The target is YjcQ protein from Bacillaceae.

Target sequence: MNRRKLIFSILKEVEKSEYPTFADYDISKDQYGDIIDLMISNKLVSNASVVRGGRGNKVQMIFLDKAKITLQGLDYLEENNIWLKTYRGLPEVKEWIKLVP

Starting minibinder sequence: SIMAKIKATFAKVVVAAAPLRAAIERYLKQSLQDHKDFLYALLAQLGKVEAKVSDHNLEGKSEDELQEVYLDVDGYLDILNNLHAALEERAGNQ

Computed backbone of the complex, before any changes:
């Protein structure tokens, strides 16, 4: 799975005040949590968090509903502007991830 | 003993439940539907754990089985504590 494309999509949706779920991308909650953590650690979004716990320290909850894109997130979108030309949003995102390099 | 640890951990779950319910109720007023479904499921789990404490049957379990019960209940307590902390932090970031 191309994590950079997922990050691009999540940032575009957060910019629109939309908050995608792991089901929108057809991935596991743990995989989605790892991606959100990567975005947080690279300061691409603010006001987001991933709650882990229990046996195996698995992802329990992902809070995106108050997330905001940062200047670094905007830079990320500009650095990957080739995807801006083809990205159509969540309804088409599964095909976009699969078919667009 | 392992049974004493299990009972103490169940007691901690019961003590943690009330403030977590209050935090969940505050967050539900502002949540997306996906969070609401999870938070309602968590409330239901709290009720089931409380019922198990009052109706628990640990008799006849091997020491290995009791250890698994302890790890499961302790893991559940860890989830409750982490979620409560996250909900309080988000309330503070309003």
């Amino acid at each position: 799975m191309n994590r950079r494309k997922l990050i691009f999509s999540i940032l575009k949706e957060v910019e629109k005040s939309e908050y995608p779920t792991f089901a929108d991308y057809d991935i596991s909650k743990d995989q989605y949590g790892d991606i959100i953590d990567l975005m947080i650690s690279n300061k691409l979004v603010s006001n987001a968090s991933v709650v882990r716990g229990g046996r195996g320290n698995k992802v329990q909850m992902i809070f995106l509903d108050k997330a905001k894109i940062t200047l670094q997130g905007l830079d990320y979108l500009e650095e990957n502007n080739i995807w801006l030309k083809t990205y159509r949003g969540l309804p088409e995102v599964k095909e976009w991830i699969k078919l667009v390099p | 003993s392992i049974m004493a640890k299990i009972k103490a951990t169940f007691a901690k779950v019961v003590v943690a439940a009330a403030p977590l319910r209050a935090a969940i109720e505050r967050y539900l007023k502002q949540s997306l539907q996906d969070h609401k479904d999870f938070l309602y499921a968590l409330l239901a789990q709290l009720g089931k754990v409380e019922a198990k404490v009052s109706d628990h049957n640990l008799e006849g379990k091997s020491e290995d089985e009791l250890q698994e019960v302890y790890l499961d209940v302790d893991g559940y307590l860890d989830i409750l504590n982490n979620l409560h902390a996250a909900l309080e932090e988000r309330a503070g970031n309003q």

All structures and outcomes here are computed predictions, and none has been tested by experiment.

## Leu39 and Arg90

What happens when binder Leu39 changes to Val and Arg90 to Asn?

Predicted affinity decreases. In helix 2, Leu39 rests against target Met61, which the shorter valine no longer reaches. In helix 3, Asn90 stays against target Phe63 and hydrogen bonds to target Ser49 and Lys66, but gives up arginine's salt bridge with target Asp65. Either loss could be responsible, and the starting sequence remains the working design.

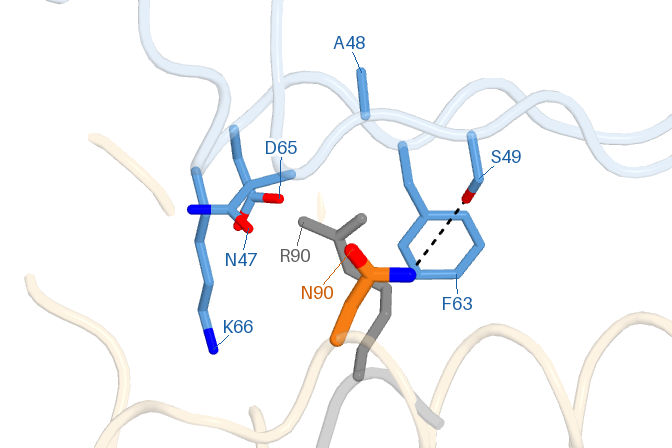
Arg90 to Asn near target Ser49, Phe63, Asp65 and Lys66, with the old side chain gray, the new one orange and target residues blue. Dashes in these pictures mark polar contacts in a single prediction; the text follows the consensus of the predictions, so the two can differ.

## Leu71 and Asn82

How does a candidate with Leu71 to Arg and Asn82 to Ala compare?

It scores below the working design. Both sites lie in helix 3. Leu71 lies along target Arg55, and arginine there puts like charges together, which is probably unfavorable. Ala82 cannot make asparagine's hydrogen bond to the backbone of target Arg52. The binder also repositions, trading some contacts around target Met61 and Phe63 for others.

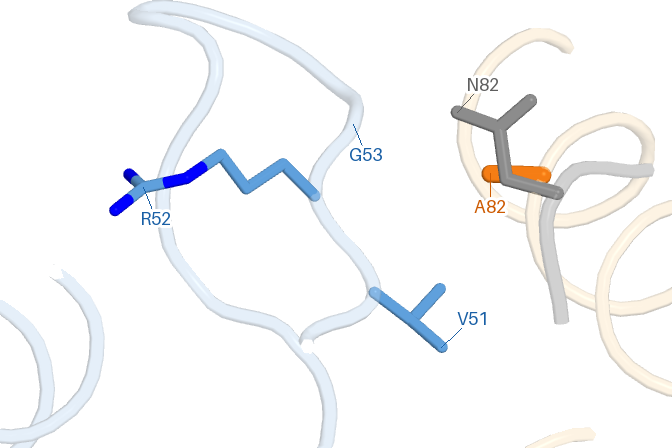
Asn82 to Ala beside target Val51, Arg52 and Gly53.

## Gly75 and Arg90

What follows from Gly75 to His together with Arg90 to Trp?

The modelled interaction gets much weaker, and the binder cannot be placed reliably. Gly75, in helix 3, originally grazes target Gly54 and Arg55, so histidine may crowd that loop. Tryptophan also lacks the charge that pairs Arg90 with target Asp65. Without a dependable structure, both explanations are tentative.

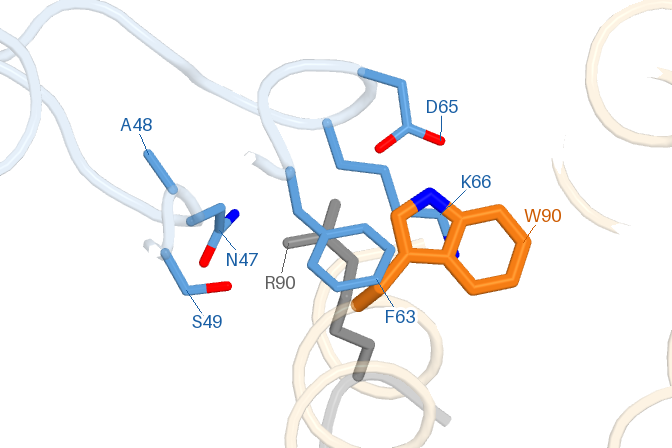
Arg90 to Trp, overlaid on the earlier design's pose, near target Phe63, Asp65 and Lys66.

## Leu87 and Arg90

Where do Leu87 to Phe and Arg90 to Met leave the binder?

Predicted affinity is lower. Both helix 3 positions touch target Phe63 before and after the mutations, but neutral methionine cannot form the salt bridge to target Asp65. This suggests that nonpolar contact alone does not replace arginine, although the bulkier Phe87 may share the blame.

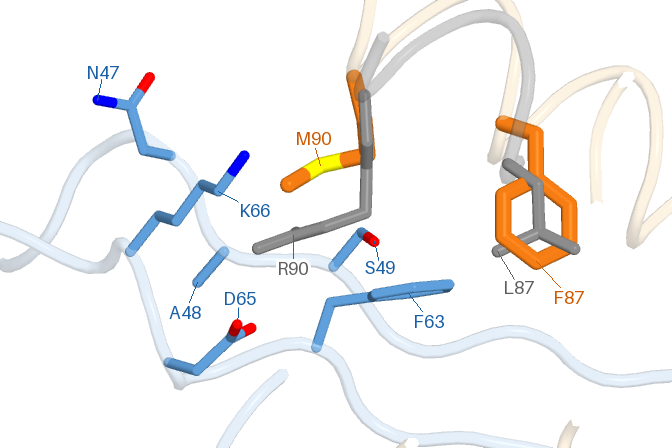
Leu87 to Phe and Arg90 to Met near target Phe63 and Asp65.

## Leu83 and Leu87

What is the effect of Leu83 to Phe with Leu87 to Ile?

The modelled interaction gets weaker. On helix 3, Phe83 presses against target Val51 and Met61, which leucine only brushes, while Ile87 loses most of leucine's contact with target Phe63. That loss may outweigh the gain, or the rigid ring may fit poorly.

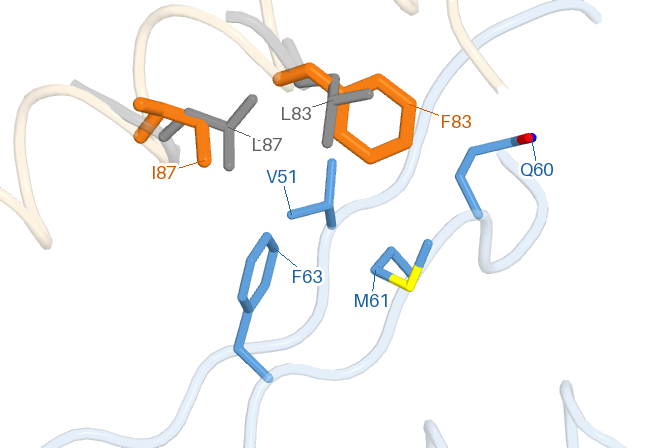
Leu83 to Phe and Leu87 to Ile with target Val51, Met61 and Phe63.

## Asp34 and Ile79

How does the binder respond to Asp34 to Glu and Ile79 to Phe?

Predicted affinity is about the same, so the working design stays. Either acid at position 34, in helix 2, only skims the target. In helix 3, Ile79 covers target Gly53, Gly54 and Gln60, while phenylalanine exchanges Gly54 for Val51. Binder Asp78 loses its hydrogen bond to target Gly54 as binder Gly75 gains one, so the changes may balance.

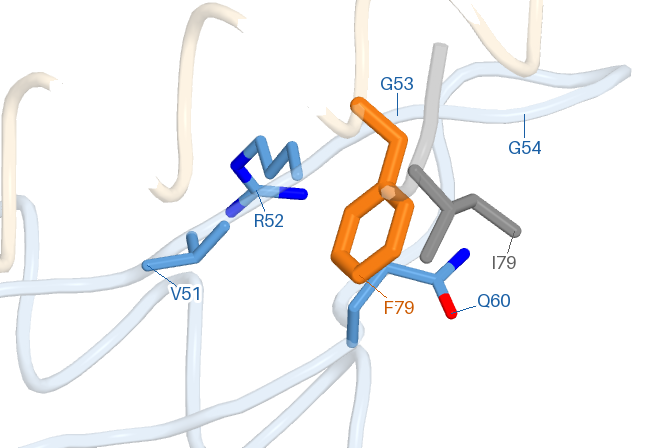
Ile79 to Phe among target Val51, Gly53, Gly54 and Gln60.

## Leu71 and Asp72

What do Leu71 to Phe and Asp72 to Ala do?

Predicted affinity decreases sharply. Phe71 lies against target Arg55 as leucine does, but Ala72 gives up aspartate's salt bridge to that same residue. The missing negative charge is the likeliest cause, though the pair does not isolate it.

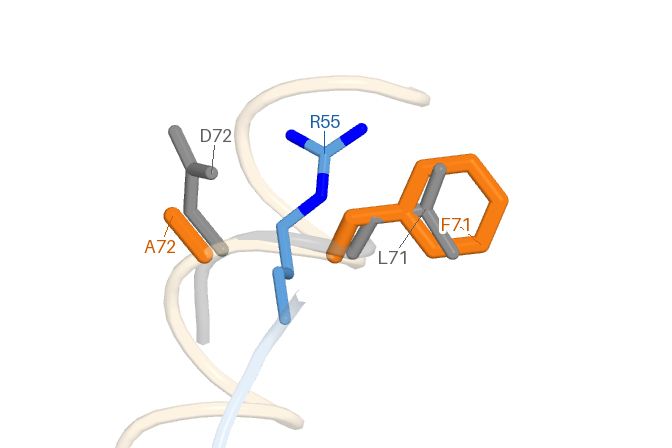
Leu71 to Phe and Asp72 to Ala beside target Arg55.

## Tyr27 and Ala86

How does Tyr27 to Lys fare alongside Ala86 to Ile?

This candidate scores far below the working design. Tyr27, in helix 1, touches target Phe63 and hydrogen bonds to target Asp65, and lysine keeps neither contact. In helix 3, Ala86 sits against target Phe63, whereas isoleucine meets target Val51. The binder moves, and its Leu87 and Arg90 also leave Phe63. Losing the aromatic ring, adding bulk at 86, or both may unsettle this patch.

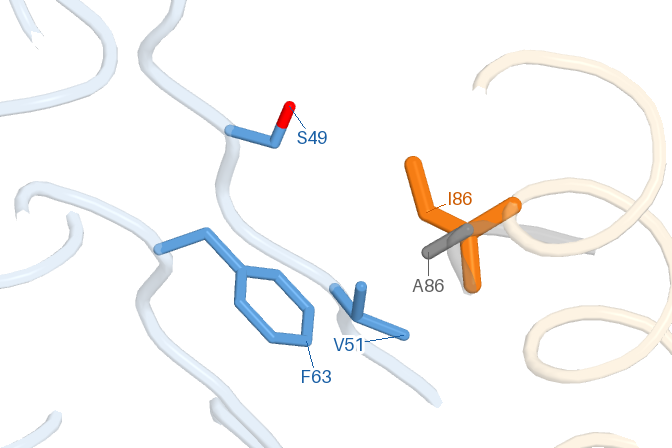
Ala86 to Ile near target Ser49, Val51 and Phe63.

## His35 and Ser54

What comes of His35 to Asn and Ser54 to Ala, both in binder helix 2?

Predicted affinity increases, and this candidate becomes the working design. His35 contacts target Met61, Phe63 and Asp65, yet asparagine merely brushes target Lys66. Position 54 has no lasting target contact in either form.

The binder settles differently: its Asp34 forms a salt bridge with target Lys66, and its Gln45 reaches target Gln60 and Met61. Binder Phe38 leaves Met61, and binder Leu87 and Arg90 leave target Phe63. The smaller Asn35 may permit a better fit, and alanine may steady the helix. Similar rearrangements accompany earlier losses, however, so the movement alone does not explain the gain.

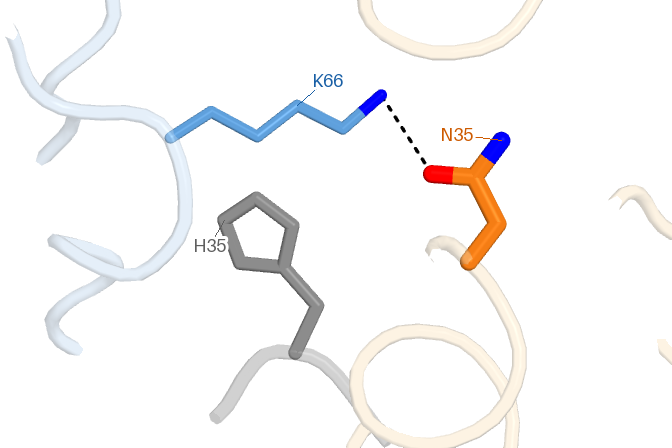
His35 to Asn near target Lys66, with the old binder overlaid on the new pose.

## Asp34 and Asp78

What happens with Asp34 to Gln and Asp78 to Tyr?

The modelled interaction gets far weaker. Gln34 replaces the salt bridge to target Lys66 with a hydrogen bond involving the backbone. Tyr78, in helix 3, leans on target Asn57 instead of hydrogen bonding to the backbone of target Gly54. That bond disappears without a net penalty in the Phe79 candidate, which tentatively points to the lost charges or tyrosine's bulk.

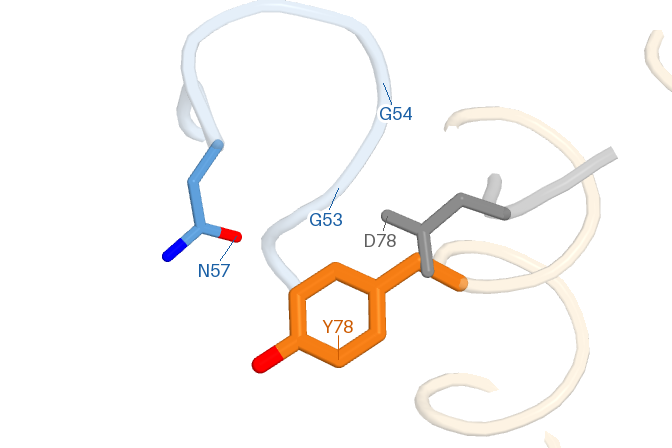
Asp78 to Tyr near target Gly53, Gly54 and Asn57.

## Leu46 and Ala91

How do Leu46 to Ala and Ala91 to Leu affect the design?

Predicted affinity is higher, and both mutations join the working design. Neither position 46 in helix 2 nor position 91 in helix 3 holds a stable contact with the target, before or after. The contacts therefore do not explain the gain, though altered packing within the binder is one possibility.

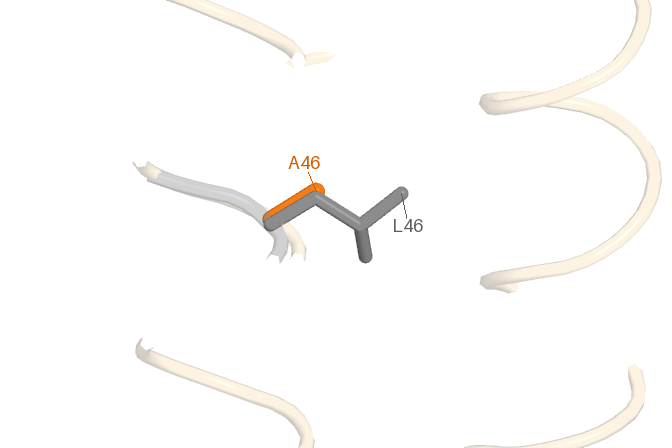
Leu46 to Ala, with no target residue close enough to be drawn.

## Asp72 and Arg90

What results from Asp72 to Glu and Arg90 to Lys?

The candidate scores far below the working design, even though both charges are preserved. Glu72 keeps the salt bridge to target Arg55. Arg90 pairs with target Asp65 and lies against target Lys66 despite their like charges, but lysine holds neither contact. Binder Asp34 also loses its bridge to Lys66. Arginine's reach and broad hydrogen-bonding tip seem important, though Glu72 may contribute to the drop.

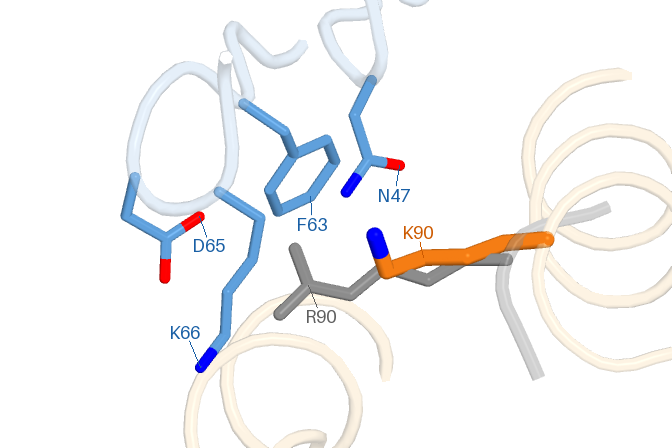
Arg90 to Lys near target Phe63, Asp65 and Lys66.

## Phe38 and Leu83

How does the binder fare with Phe38 to Met and Leu83 to Arg?

Predicted affinity is much lower, and no trustworthy binding arrangement emerges. In the working design, Phe38 meets target Phe63 and Leu83 meets target Met61. Replacing a ring with a flexible chain and putting a charge into this nonpolar patch could each disrupt it.

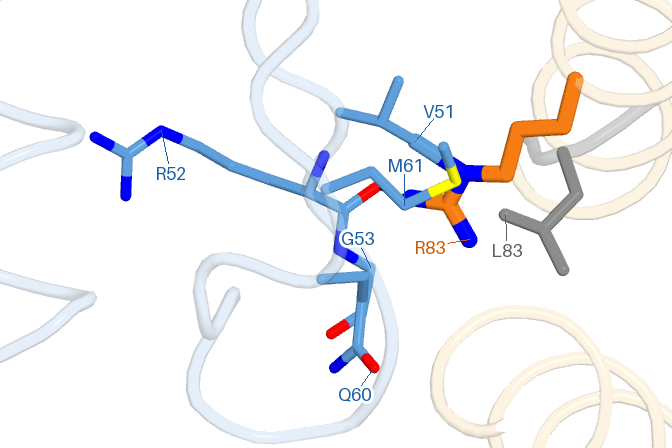
Leu83 to Arg near target Val51, Gln60 and Met61.

## Gln33 and Gln45

What difference do Gln33 to Glu and Gln45 to Tyr make?

The modelled interaction is essentially unchanged, and neither helix 2 mutation is kept. Position 33 does not engage the target in either form. Tyr45 retains glutamine's contact with target Met61 and adds packing and hydrogen bonding with target Gln60. The ring appears to fit, but the added contacts bring no evident benefit.

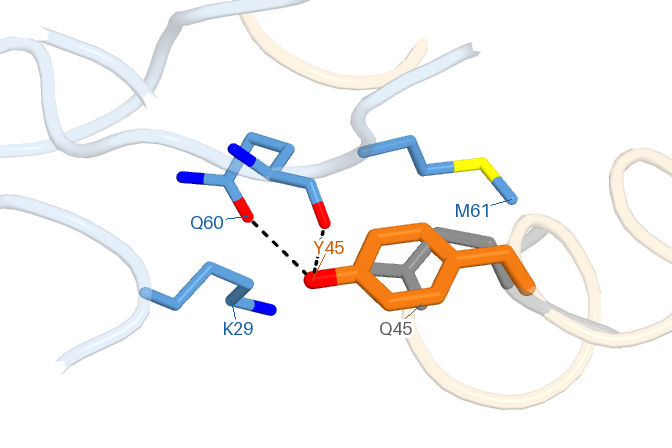
Gln45 to Tyr beside target Gln60 and Met61.

## Leu71 and Ile79

What about Leu71 to Val combined with Ile79 to Leu?

Predicted affinity decreases. Val71 still touches target Arg55, with a shorter side chain. Leu79 keeps target Gly53 and Gln60 but loses Gly54, and binder Asp78 and Leu83 lose their holds on target Gly54 and Met61, respectively. New contacts elsewhere apparently do not compensate, suggesting that shape matters even among similar nonpolar residues.

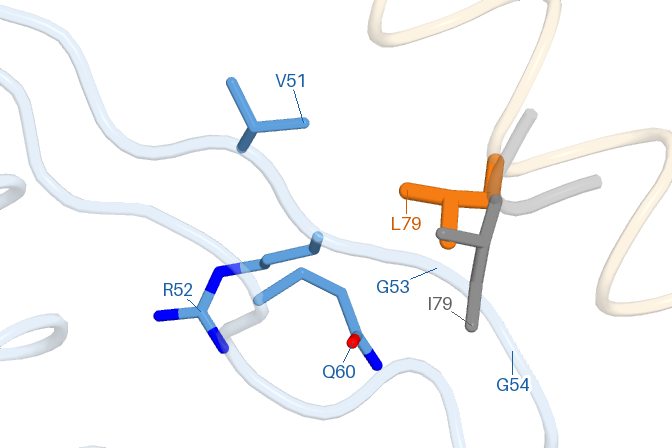
Ile79 to Leu near target Gly53, Gly54 and Gln60.

## Ala41 and Leu42

How do Ala41 to Arg and Leu42 to Ile compare with the working design?

They score about level with it and are not carried forward. In helix 2, Ala41 only grazes target Met61 and Phe63, while arginine lies across both and hydrogen bonds to the backbone of target Ile62. Ile42 preserves leucine's contact with Phe63. The cost of ordering a flexible arginine may offset its new contacts.

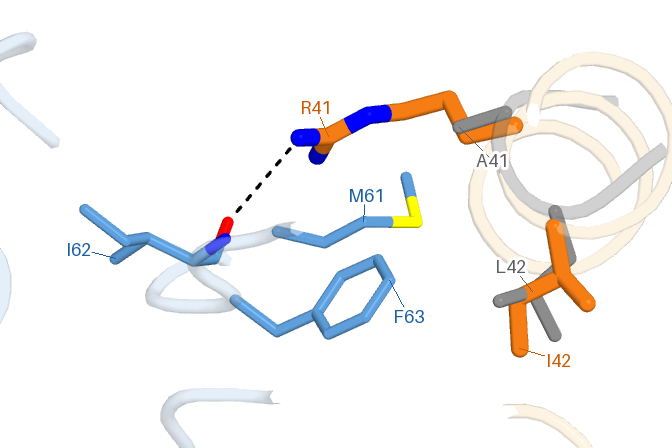
Ala41 to Arg and Leu42 to Ile with target Met61, Ile62 and Phe63.

## What the predictions favor

The best design carries His35 to Asn, Leu46 to Ala, Ser54 to Ala and Ala91 to Leu. It scores far above the start, and its interface is predicted with confidence.

Final sequence: SIMAKIKATFAKVVVAAAPLRAAIERYLKQSLQDNKDFLYALLAQAGKVEAKVADHNLEGKSEDELQEVYLDVDGYLDILNNLHAALEERLGNQ

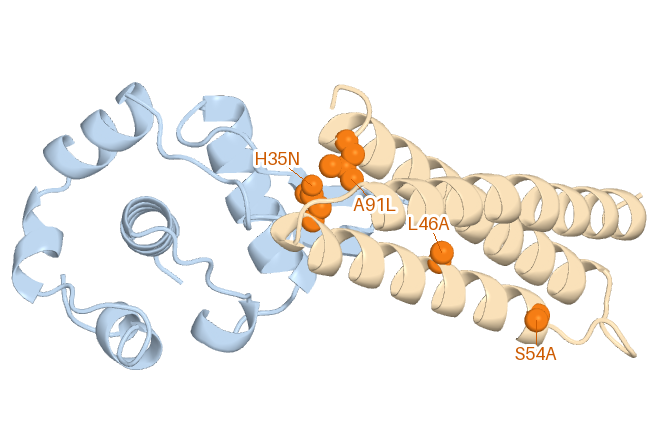
The whole final complex, with the target pale blue, the binder pale orange and the side chains that differ from the start as orange spheres.

The predictions favor a nonpolar center flanked by complementary charges, although paired mutations leave individual contributions uncertain. At the center, binder Phe38 and Leu42 meet target Phe63, while binder Leu83 and Gln45 meet target Met61.

On one flank, target Arg55 calls for acids at binder positions 68 and 72, with leucine at 71. Nearby, binder Ile79 covers target Gly53, Gly54 and Gln60, and the small polar side chains of binder Asp78 and Asn82 hydrogen bond to the target backbone. On the other flank, target Lys66 pairs with binder Asp34, and target Asp65 with binder Arg90, which no tested replacement matches.

The models argue against removing these salt bridges, placing positive charge beside target Arg55 or Met61 through binder positions 71 or 83, and probably against enlarging binder Gly75. Extra contacts from binder positions 41 and 45 are tolerated without a predicted gain, while the retained mutations all lie at positions that end up with little or no target contact.